# A nanobody on a DUF2917 domain

The surface we are looking at belongs to a DUF2917 domain-containing protein from Rhizobacter sp. Our nanobody covers an exposed strand edge, the face of the neighbouring strands and a short acidic loop.

Here is the target: MRLTSAPQTAHLQRNQTFNLRARKGQRVEVRTGQVWITQDGDPRDVILDANQCFTLDRSGHALVSALEDASFVLRDAAEVAKAAAVARRTLGGALAPSCAY

And here is the starting nanobody: QVQLQESGGGLVQAGGSLRLSCAASGRGFSDYLMGWFRQAPGKEREFVATVFSSGSRAVYADFVKGRFTLSRDNAKNMVYLQMNSLKPEDTAVYYCGAIEYYGNVQRDENYDYWGQGTQVTVSS

Predicted starting complex, target first:
Amino acid sequence: MRLTSAPQTAHLQRNQTFNLRARKGQRVEVRTGQVWITQDGDPRDVILDANQCFTLDRSGHALVSALEDASFVLRDAAEVAKAAAVARRTLGGALAPSCAY
Amino acid sequence: QVQLQESGGGLVQAGGSLRLSCAASGRGFSDYLMGWFRQAPGKEREFVATVFSSGSRAVYADFVKGRFTLSRDNAKNMVYLQMNSLKPEDTAVYYCGAIEYYGNVQRDENYDYWGQGTQVTVSS
Repeated sequence: MRLTSAPQTAHLQRNQTFNLRARKGQRVEVRTGQVWITQDGDPRDVILDANQCFTLDRSGHALVSALEDASFVLRDAAEVAKAAAVARRTLGGALAPSCAY
Repeated sequence: QVQLQESGGGLVQAGGSLRLSCAASGRGFSDYLMGWFRQAPGKEREFVATVFSSGSRAVYADFVKGRFTLSRDNAKNMVYLQMNSLKPEDTAVYYCGAIEYYGNVQRDENYDYWGQGTQVTVSS
């Protein structure tokens, strides 16, 4: 199954859970609502509100669970790297976070 | 490709327990999320539970309310659903499924492989 090069928004009702076949370096960017992210084999729980993001640091499966009605975008690693490079050049090395950690 | 075969269904009285098993054959078992769905006559197939590839986290439907426990043994290519405190409304055919890629785990359309099902009947 091929991932698209353009991000697509996933929508979840409260208490729904979305499985990702994750690749290291991909980023989950929350658009609306609040989600709980767990990576397979990782004991950390990551809670994201709207406009927050998390970069996956493991390959395998990850679950995105909606704590309220939510939406998120999955960006691939190349897209994340390209956006970071553009931001550094445009802002002279300052971070321009569209997402908070 | 993975092939799935359920077992362990049967007739049990309300309040009783059953343990369902799902045997997987083929390659890549440890790369899949494994789950259970159930279907009662005249009803749509409904989500019961799914478990991470490593077994580290399971997601349960609200109606489970702690009565069922989902586990897996990757060395034996087995998935187990321990069902306790069974109720007549738990009567259904239980299906083991596997998800390889992405999608809402509560939707059966996102599961790539299925077993043939095992009947569970809970008498009142």

Nothing here is measured in a laboratory: structures and binding effects alike are computed predictions. Numbering runs sequentially along each chain, with no antibody scheme. Every mutation is in the binder, and each variant is compared with the best design so far, which we call the template.

## CDR3 and the strand edge

We begin with Ser54Thr and Gly103Tyr. Ser54 hydrogen-bonds to target Asp40, while Gly103 pairs backbone to backbone with target Asn19. Swapping these in is predicted to leave a far weaker binder. No reliable pose emerges. An aromatic ring may crowd the paired backbones, but this variant cannot separate the mutations.

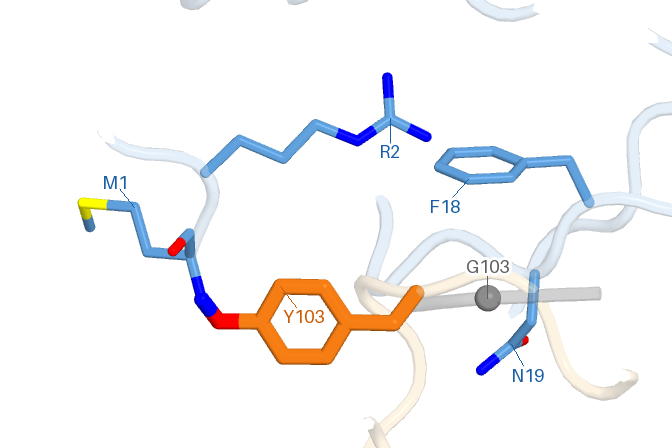
Gly103Tyr near target Phe18 and Asn19, with the old side chain gray, the new one orange and target residues blue. Here and below, any dashes link polar atoms that lie close in one sampled model; the text counts only contacts that most of the models share.

Now take Gly103Asn with Gln106Arg. Besides the glycine's pairing, this involves Gln106, which bonds to the backbone of target Asn15 and Thr17 and rests against Gln16 and Thr17. Introduce both and you get a steep decline in predicted binding. Again the placement is uncertain; either change could disturb CDR3's fit along the strand.

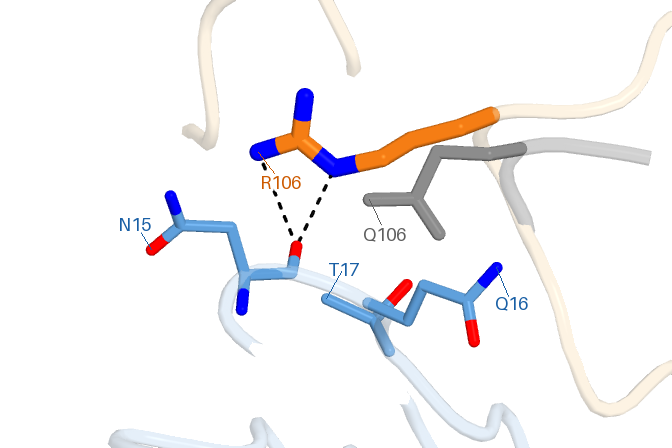
Gln106Arg beside target Asn15, Gln16 and Thr17.

Next come Leu33Ile and Glu100Asp. Leu33, in CDR1, lies against target Asn19 and His61, and the backbone of Glu100 bonds to target Arg21. The pair makes the modelled nanobody bind far worse. There is no dependable pose to inspect, though even conservative changes alter branching and reach.

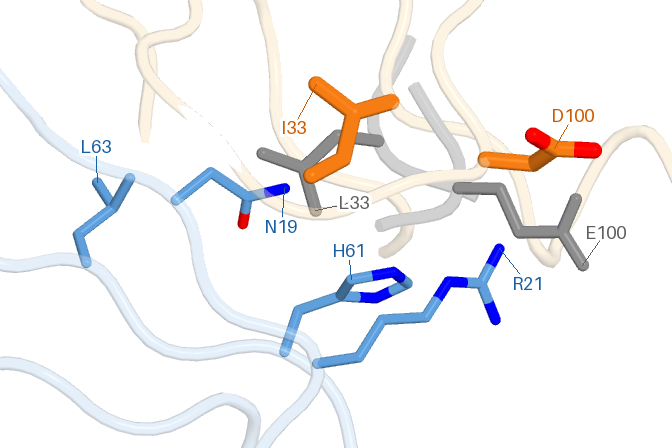
Leu33Ile and Glu100Asp with target Asn19, Arg21 and His61.

## CDR2 and CDR3 together

Consider Ser56Phe and Asn104Tyr. Ser56 hydrogen-bonds to target Asp40 and the Gly41 backbone, and Asn104 to target Gln16. These mutations improve predicted binding, and the variant becomes our template. Phe56 lies over target Gly41, Asp42 and Pro43, while Tyr104 covers target Leu12 and Phe18 and bonds to the His11 backbone. Both rings plausibly bury surface that the small polar residues left open, so the credit stays shared.

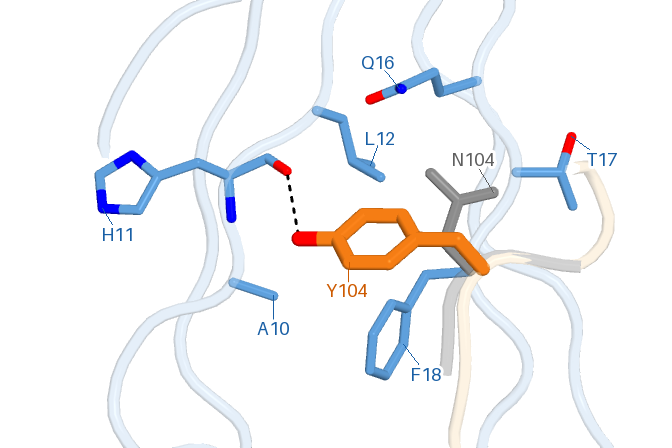
Asn104Tyr among target His11, Leu12, Gln16 and Phe18.

Ser54Thr returns, now with Asp112Glu. Ser54 still bonds to target Asp40, and Asp112 forms a salt bridge with target Arg2. The swap should leave an about equally good binder, according to the prediction, so the template stays. Threonine keeps the hydroxyl and glutamate the charge, and both interactions survive. That points toward Gly103Tyr as the earlier trouble, although the template has since changed.

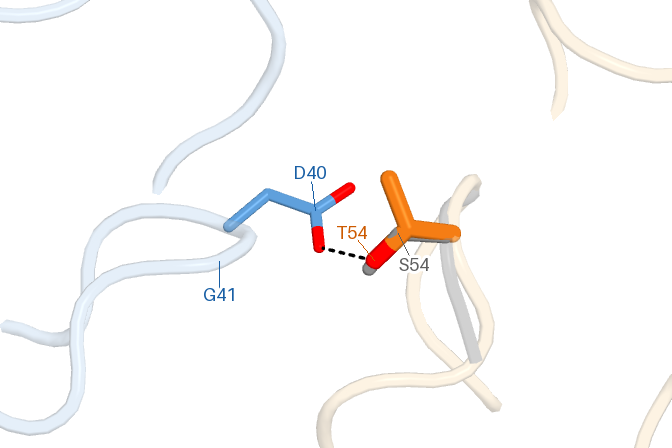
Ser54Thr beside target Asp40 and Gly41.

Now we trim large rings with Phe52Met and Tyr102Ala. Phe52 covers target Thr38 through Asp40 and His61 through Leu63. Tyr102 touches target Thr4 through Ala6, Phe18, Leu20 and Arg21. What you get is an improvement in computed binding, and a new template. Met52 keeps target Thr38, Asp40 and Leu63, while Ala102 touches only Phe18. Shrinking contacts do not explain a gain; perhaps one ring fitted awkwardly.

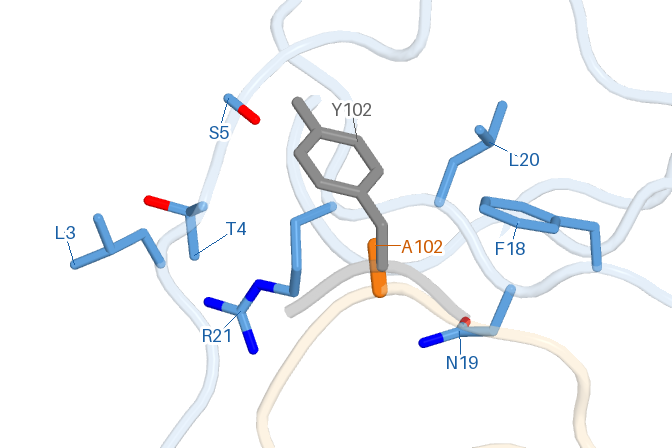
Tyr102Ala near target Thr4, Ser5, Phe18, Leu20 and Arg21.

Take Ser53Leu and Val105Leu. Ser53 bonds to target Asp40, and Val105 both pairs with and leans on target Thr17. With these, the nanobody is predicted to bind about the same, and we keep the template. Leu53 trades target Asp40 for His61, and Leu105 extends to target Leu63. The backbone bond from binder Asp31 to target His61 disappears, so gains and losses may cancel.

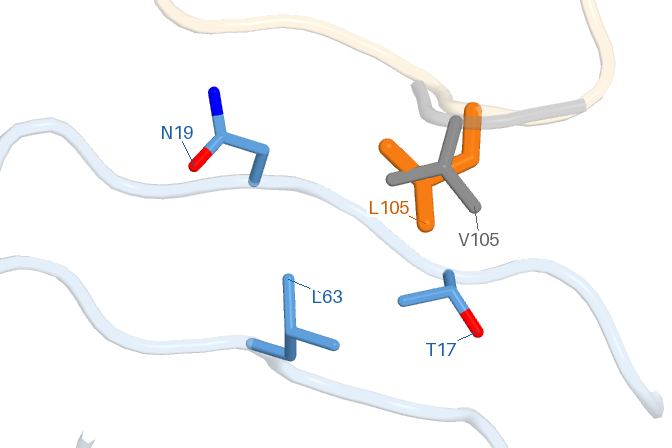
Val105Leu with target Thr17, Asn19 and Leu63.

## The acidic loop and the strands beside it

Here are Met52Ala and Ser54Asn. Met52 sits on target Thr38, Asp40 and Leu63, and Ser54 bonds to target Asp40 and Gly41. Together they weaken predicted binding. Alanine hardly reaches the target, asparagine loses the serine's hydrogen bonds, and binder Phe56 slips off target Gly41 and Asp42. Lost packing and lost bonding could both contribute.

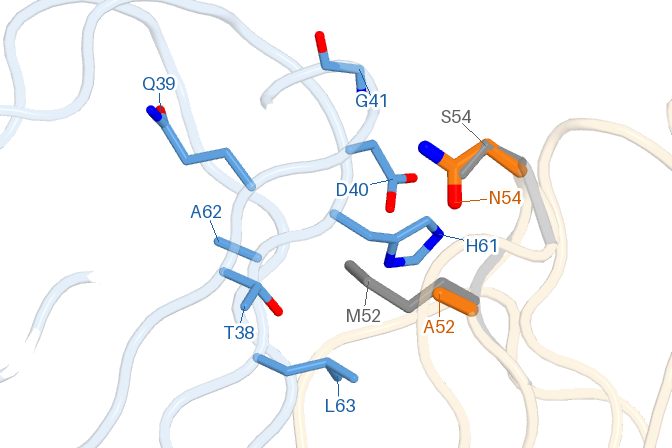
Met52Ala and Ser54Asn near target Thr38, Asp40, Gly41 and Leu63.

We revisit Leu33Ile, alongside Val59Leu. Leu33 contacts target Asn19 and His61, while Val59 only grazes target Thr17 and Leu63. This swap leaves a far weaker binder in the model. Ile33 keeps the same neighbours, Leu59 meets target Thr17, and binder Glu100 loses its bond to target Arg21. That hardly explains so large a drop. Still, both Ile33 variants fare badly, suggesting that branching next to the backbone fits poorly here.

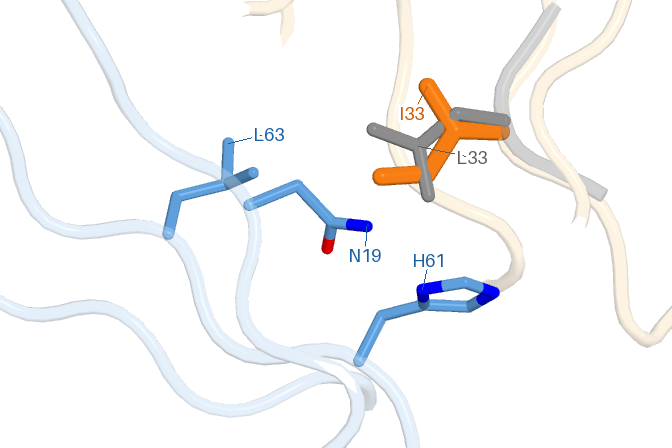
Leu33Ile with target Asn19, His61 and Leu63.

Next are Ser54Val and Gln106Tyr. Ser54 bonds to the target's Asp40 and Gly41; Gln106 bonds to its Asn15 and Thr17 backbone and touches Gln16. Introduce them and predicted binding declines. Val54 retains backbone bonds but has no hydroxyl for target Asp40, and binder Phe56 loses its packing on the loop. Tyr106 merely rests on target Gln16. Both sites give up polar bonding, which probably costs something.

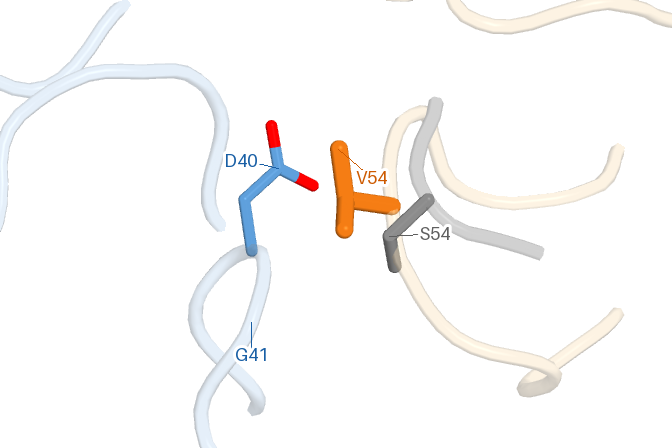
Ser54Val beside target Asp40 and Gly41.

Now Asp31Asn and Gly103Glu, at residues whose backbones bond to target His61 and Asn19 respectively. They make the nanobody bind worse in the prediction. Both bonds persist, though the one from binder Glu100 to target Arg21 goes. The contacts say little, but every replacement of Gly103 accompanies a decline, so the strand may favor glycine's small size or flexibility.

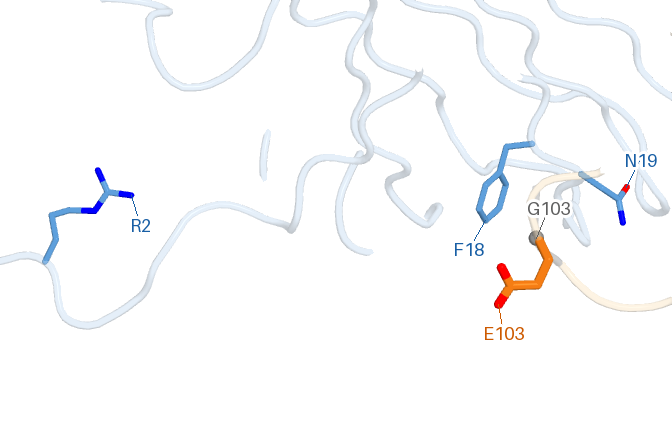
Gly103Glu near target Arg2, Phe18 and Asn19.

Consider Leu33Thr and Ser54His, replacing the leucine against target Asn19 and His61 and the serine bonded to target Asp40 and Gly41. This combination weakens computed binding. Thr33 gains a hydrogen bond to target Asn19 but leaves His61. His54 keeps only backbone bonds, and binder Phe56 again comes off the loop. A hydroxyl at 54 may help seat that ring.

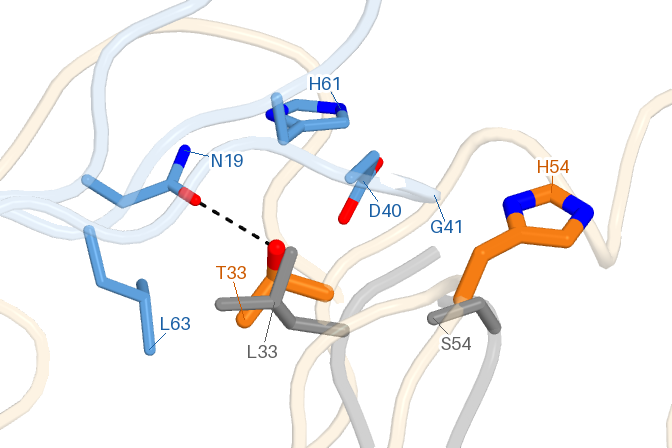
Ser54His and Leu33Thr with target Asn19, Asp40, Gly41 and His61.

## Side chains along the strand and the loop

Val105Trp comes alone, replacing the valine that pairs with and touches target Thr17. Swapping it in is expected to leave a far weaker binder. The model finds no convincing pose. Since leucine is tolerated here, the likely problem is an indole too bulky to let the backbones meet.

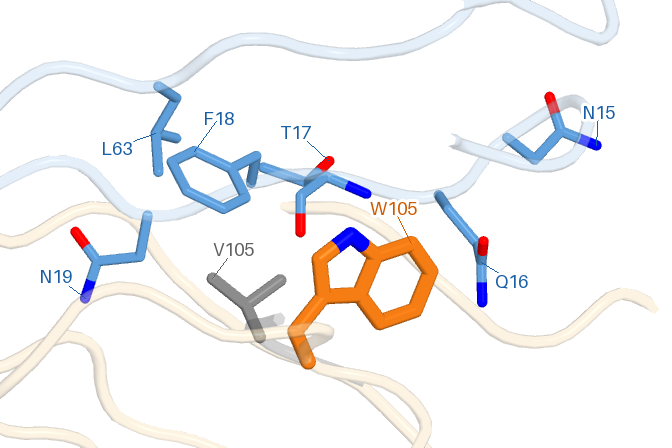
Val105Trp near target Thr17, Asn19 and Leu63.

Now Phe56Leu with Val105Leu. Phe56 covers target Gly41 through Pro43, and Val105 sits on target Thr17. You get no real shift in predicted binding, and the template stays. Leu56 covers the same stretch, and Leu105 again reaches target Leu63. Position 56 apparently needs hydrophobic cover more than aromaticity.

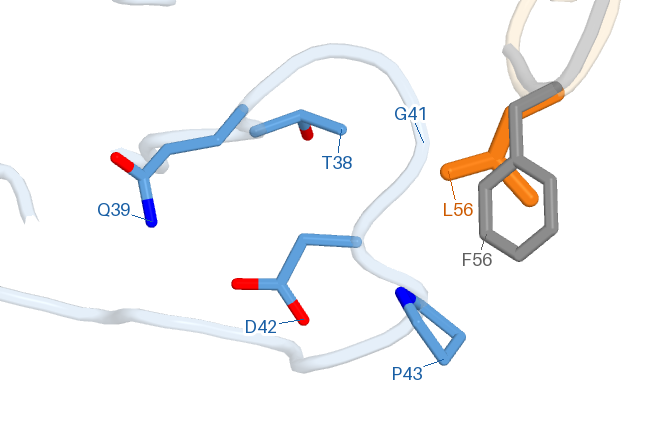
Phe56Leu near target Gly41, Asp42 and Pro43.

Take Ile99Leu, where the isoleucine only brushes target Asn19 and His61. This mutation makes the modelled nanobody bind better, and we carry it forward. Leu99 settles against target Asn19. The size is unchanged, so moving the branch outward probably gives a closer fit.

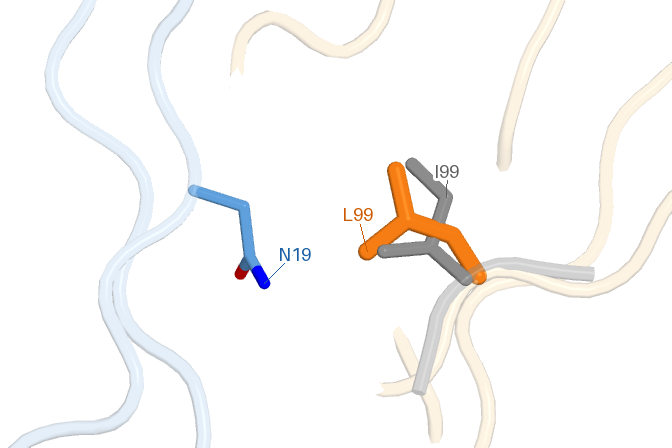
Ile99Leu beside target Asn19.

Here are Ser53Thr and Tyr101Gly. Ser53 bonds to target Asp40, and Tyr101 bonds through its backbone to target Asn19. They have little effect on predicted binding and are not kept. Both bonds remain, and Thr53 adds contact with target His61. The tyrosine ring seems dispensable.

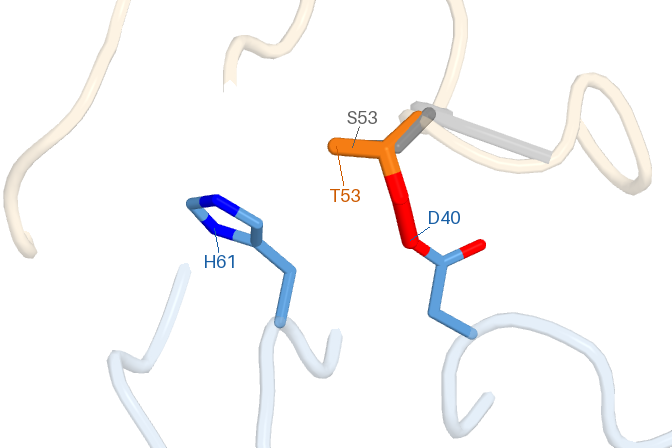
Ser53Thr with target Asp40 and His61.

Tyr101Leu changes that same tyrosine, with its backbone bond to target Asn19, on its own. The swap leaves an about equally good binder by prediction, so the template stands. The bond survives, supporting the idea that this position works through its main chain.

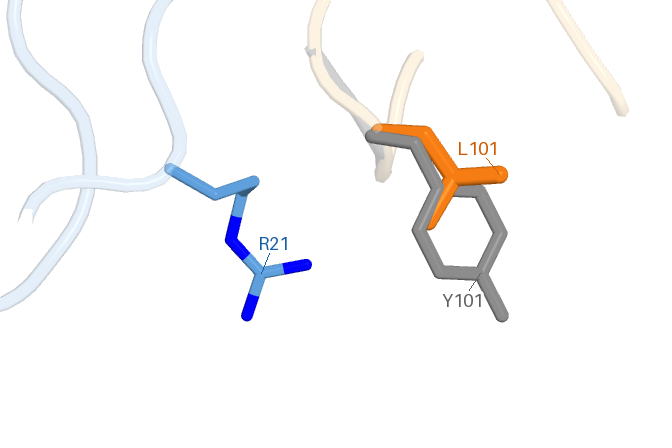
Tyr101Leu near target Arg21.

## What this surface asks for

The best design carries Phe52Met, Ser56Phe, Ile99Leu, Tyr102Ala and Asn104Tyr. It has a confidently modelled interface and is predicted to bind far better than the start.

Here is its sequence: QVQLQESGGGLVQAGGSLRLSCAASGRGFSDYLMGWFRQAPGKEREFVATVMSSGFRAVYADFVKGRFTLSRDNAKNMVYLQMNSLKPEDTAVYYCGALEYAGYVQRDENYDYWGQGTQVTVSS

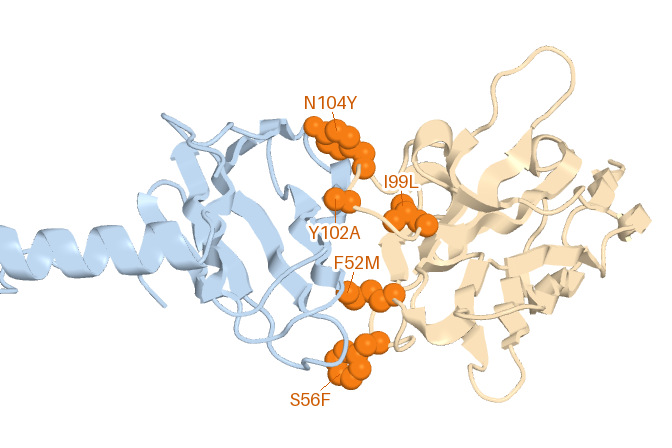
The final complex, with the target pale blue, the binder pale orange and side chains that differ from the start as orange spheres.

The predictions favor a CDR3 that lies along the target's Asn15 to Arg21 strand, held by backbone bonds from binder positions 100, 101, 103 and 105. They favor glycine at 103, valine or leucine at 105, and glutamine at 106 to bond to the target backbone. Position 101 is permissive, and 102 can be small. Leucines at 33 and 99 pack against target Asn19, and tyrosine at 104 covers target Leu12 and Phe18.

In CDR2, they favor a small hydroxyl residue at 54 for target Asp40, a hydrophobic side chain at 56 over target Gly41 to Pro43, and methionine at 52 against target Thr38 and Leu63. Binder Arg57 contacts target Trp36, Thr38, Leu63 and Ser65, but is never varied.

The clearest thing to avoid is tryptophan at 105. With less certainty, because these changes come paired with others, the predictions also argue against replacing Gly103 or Gln106, branching next to the backbone at 33, shrinking 52 to alanine and removing the hydroxyl at 54.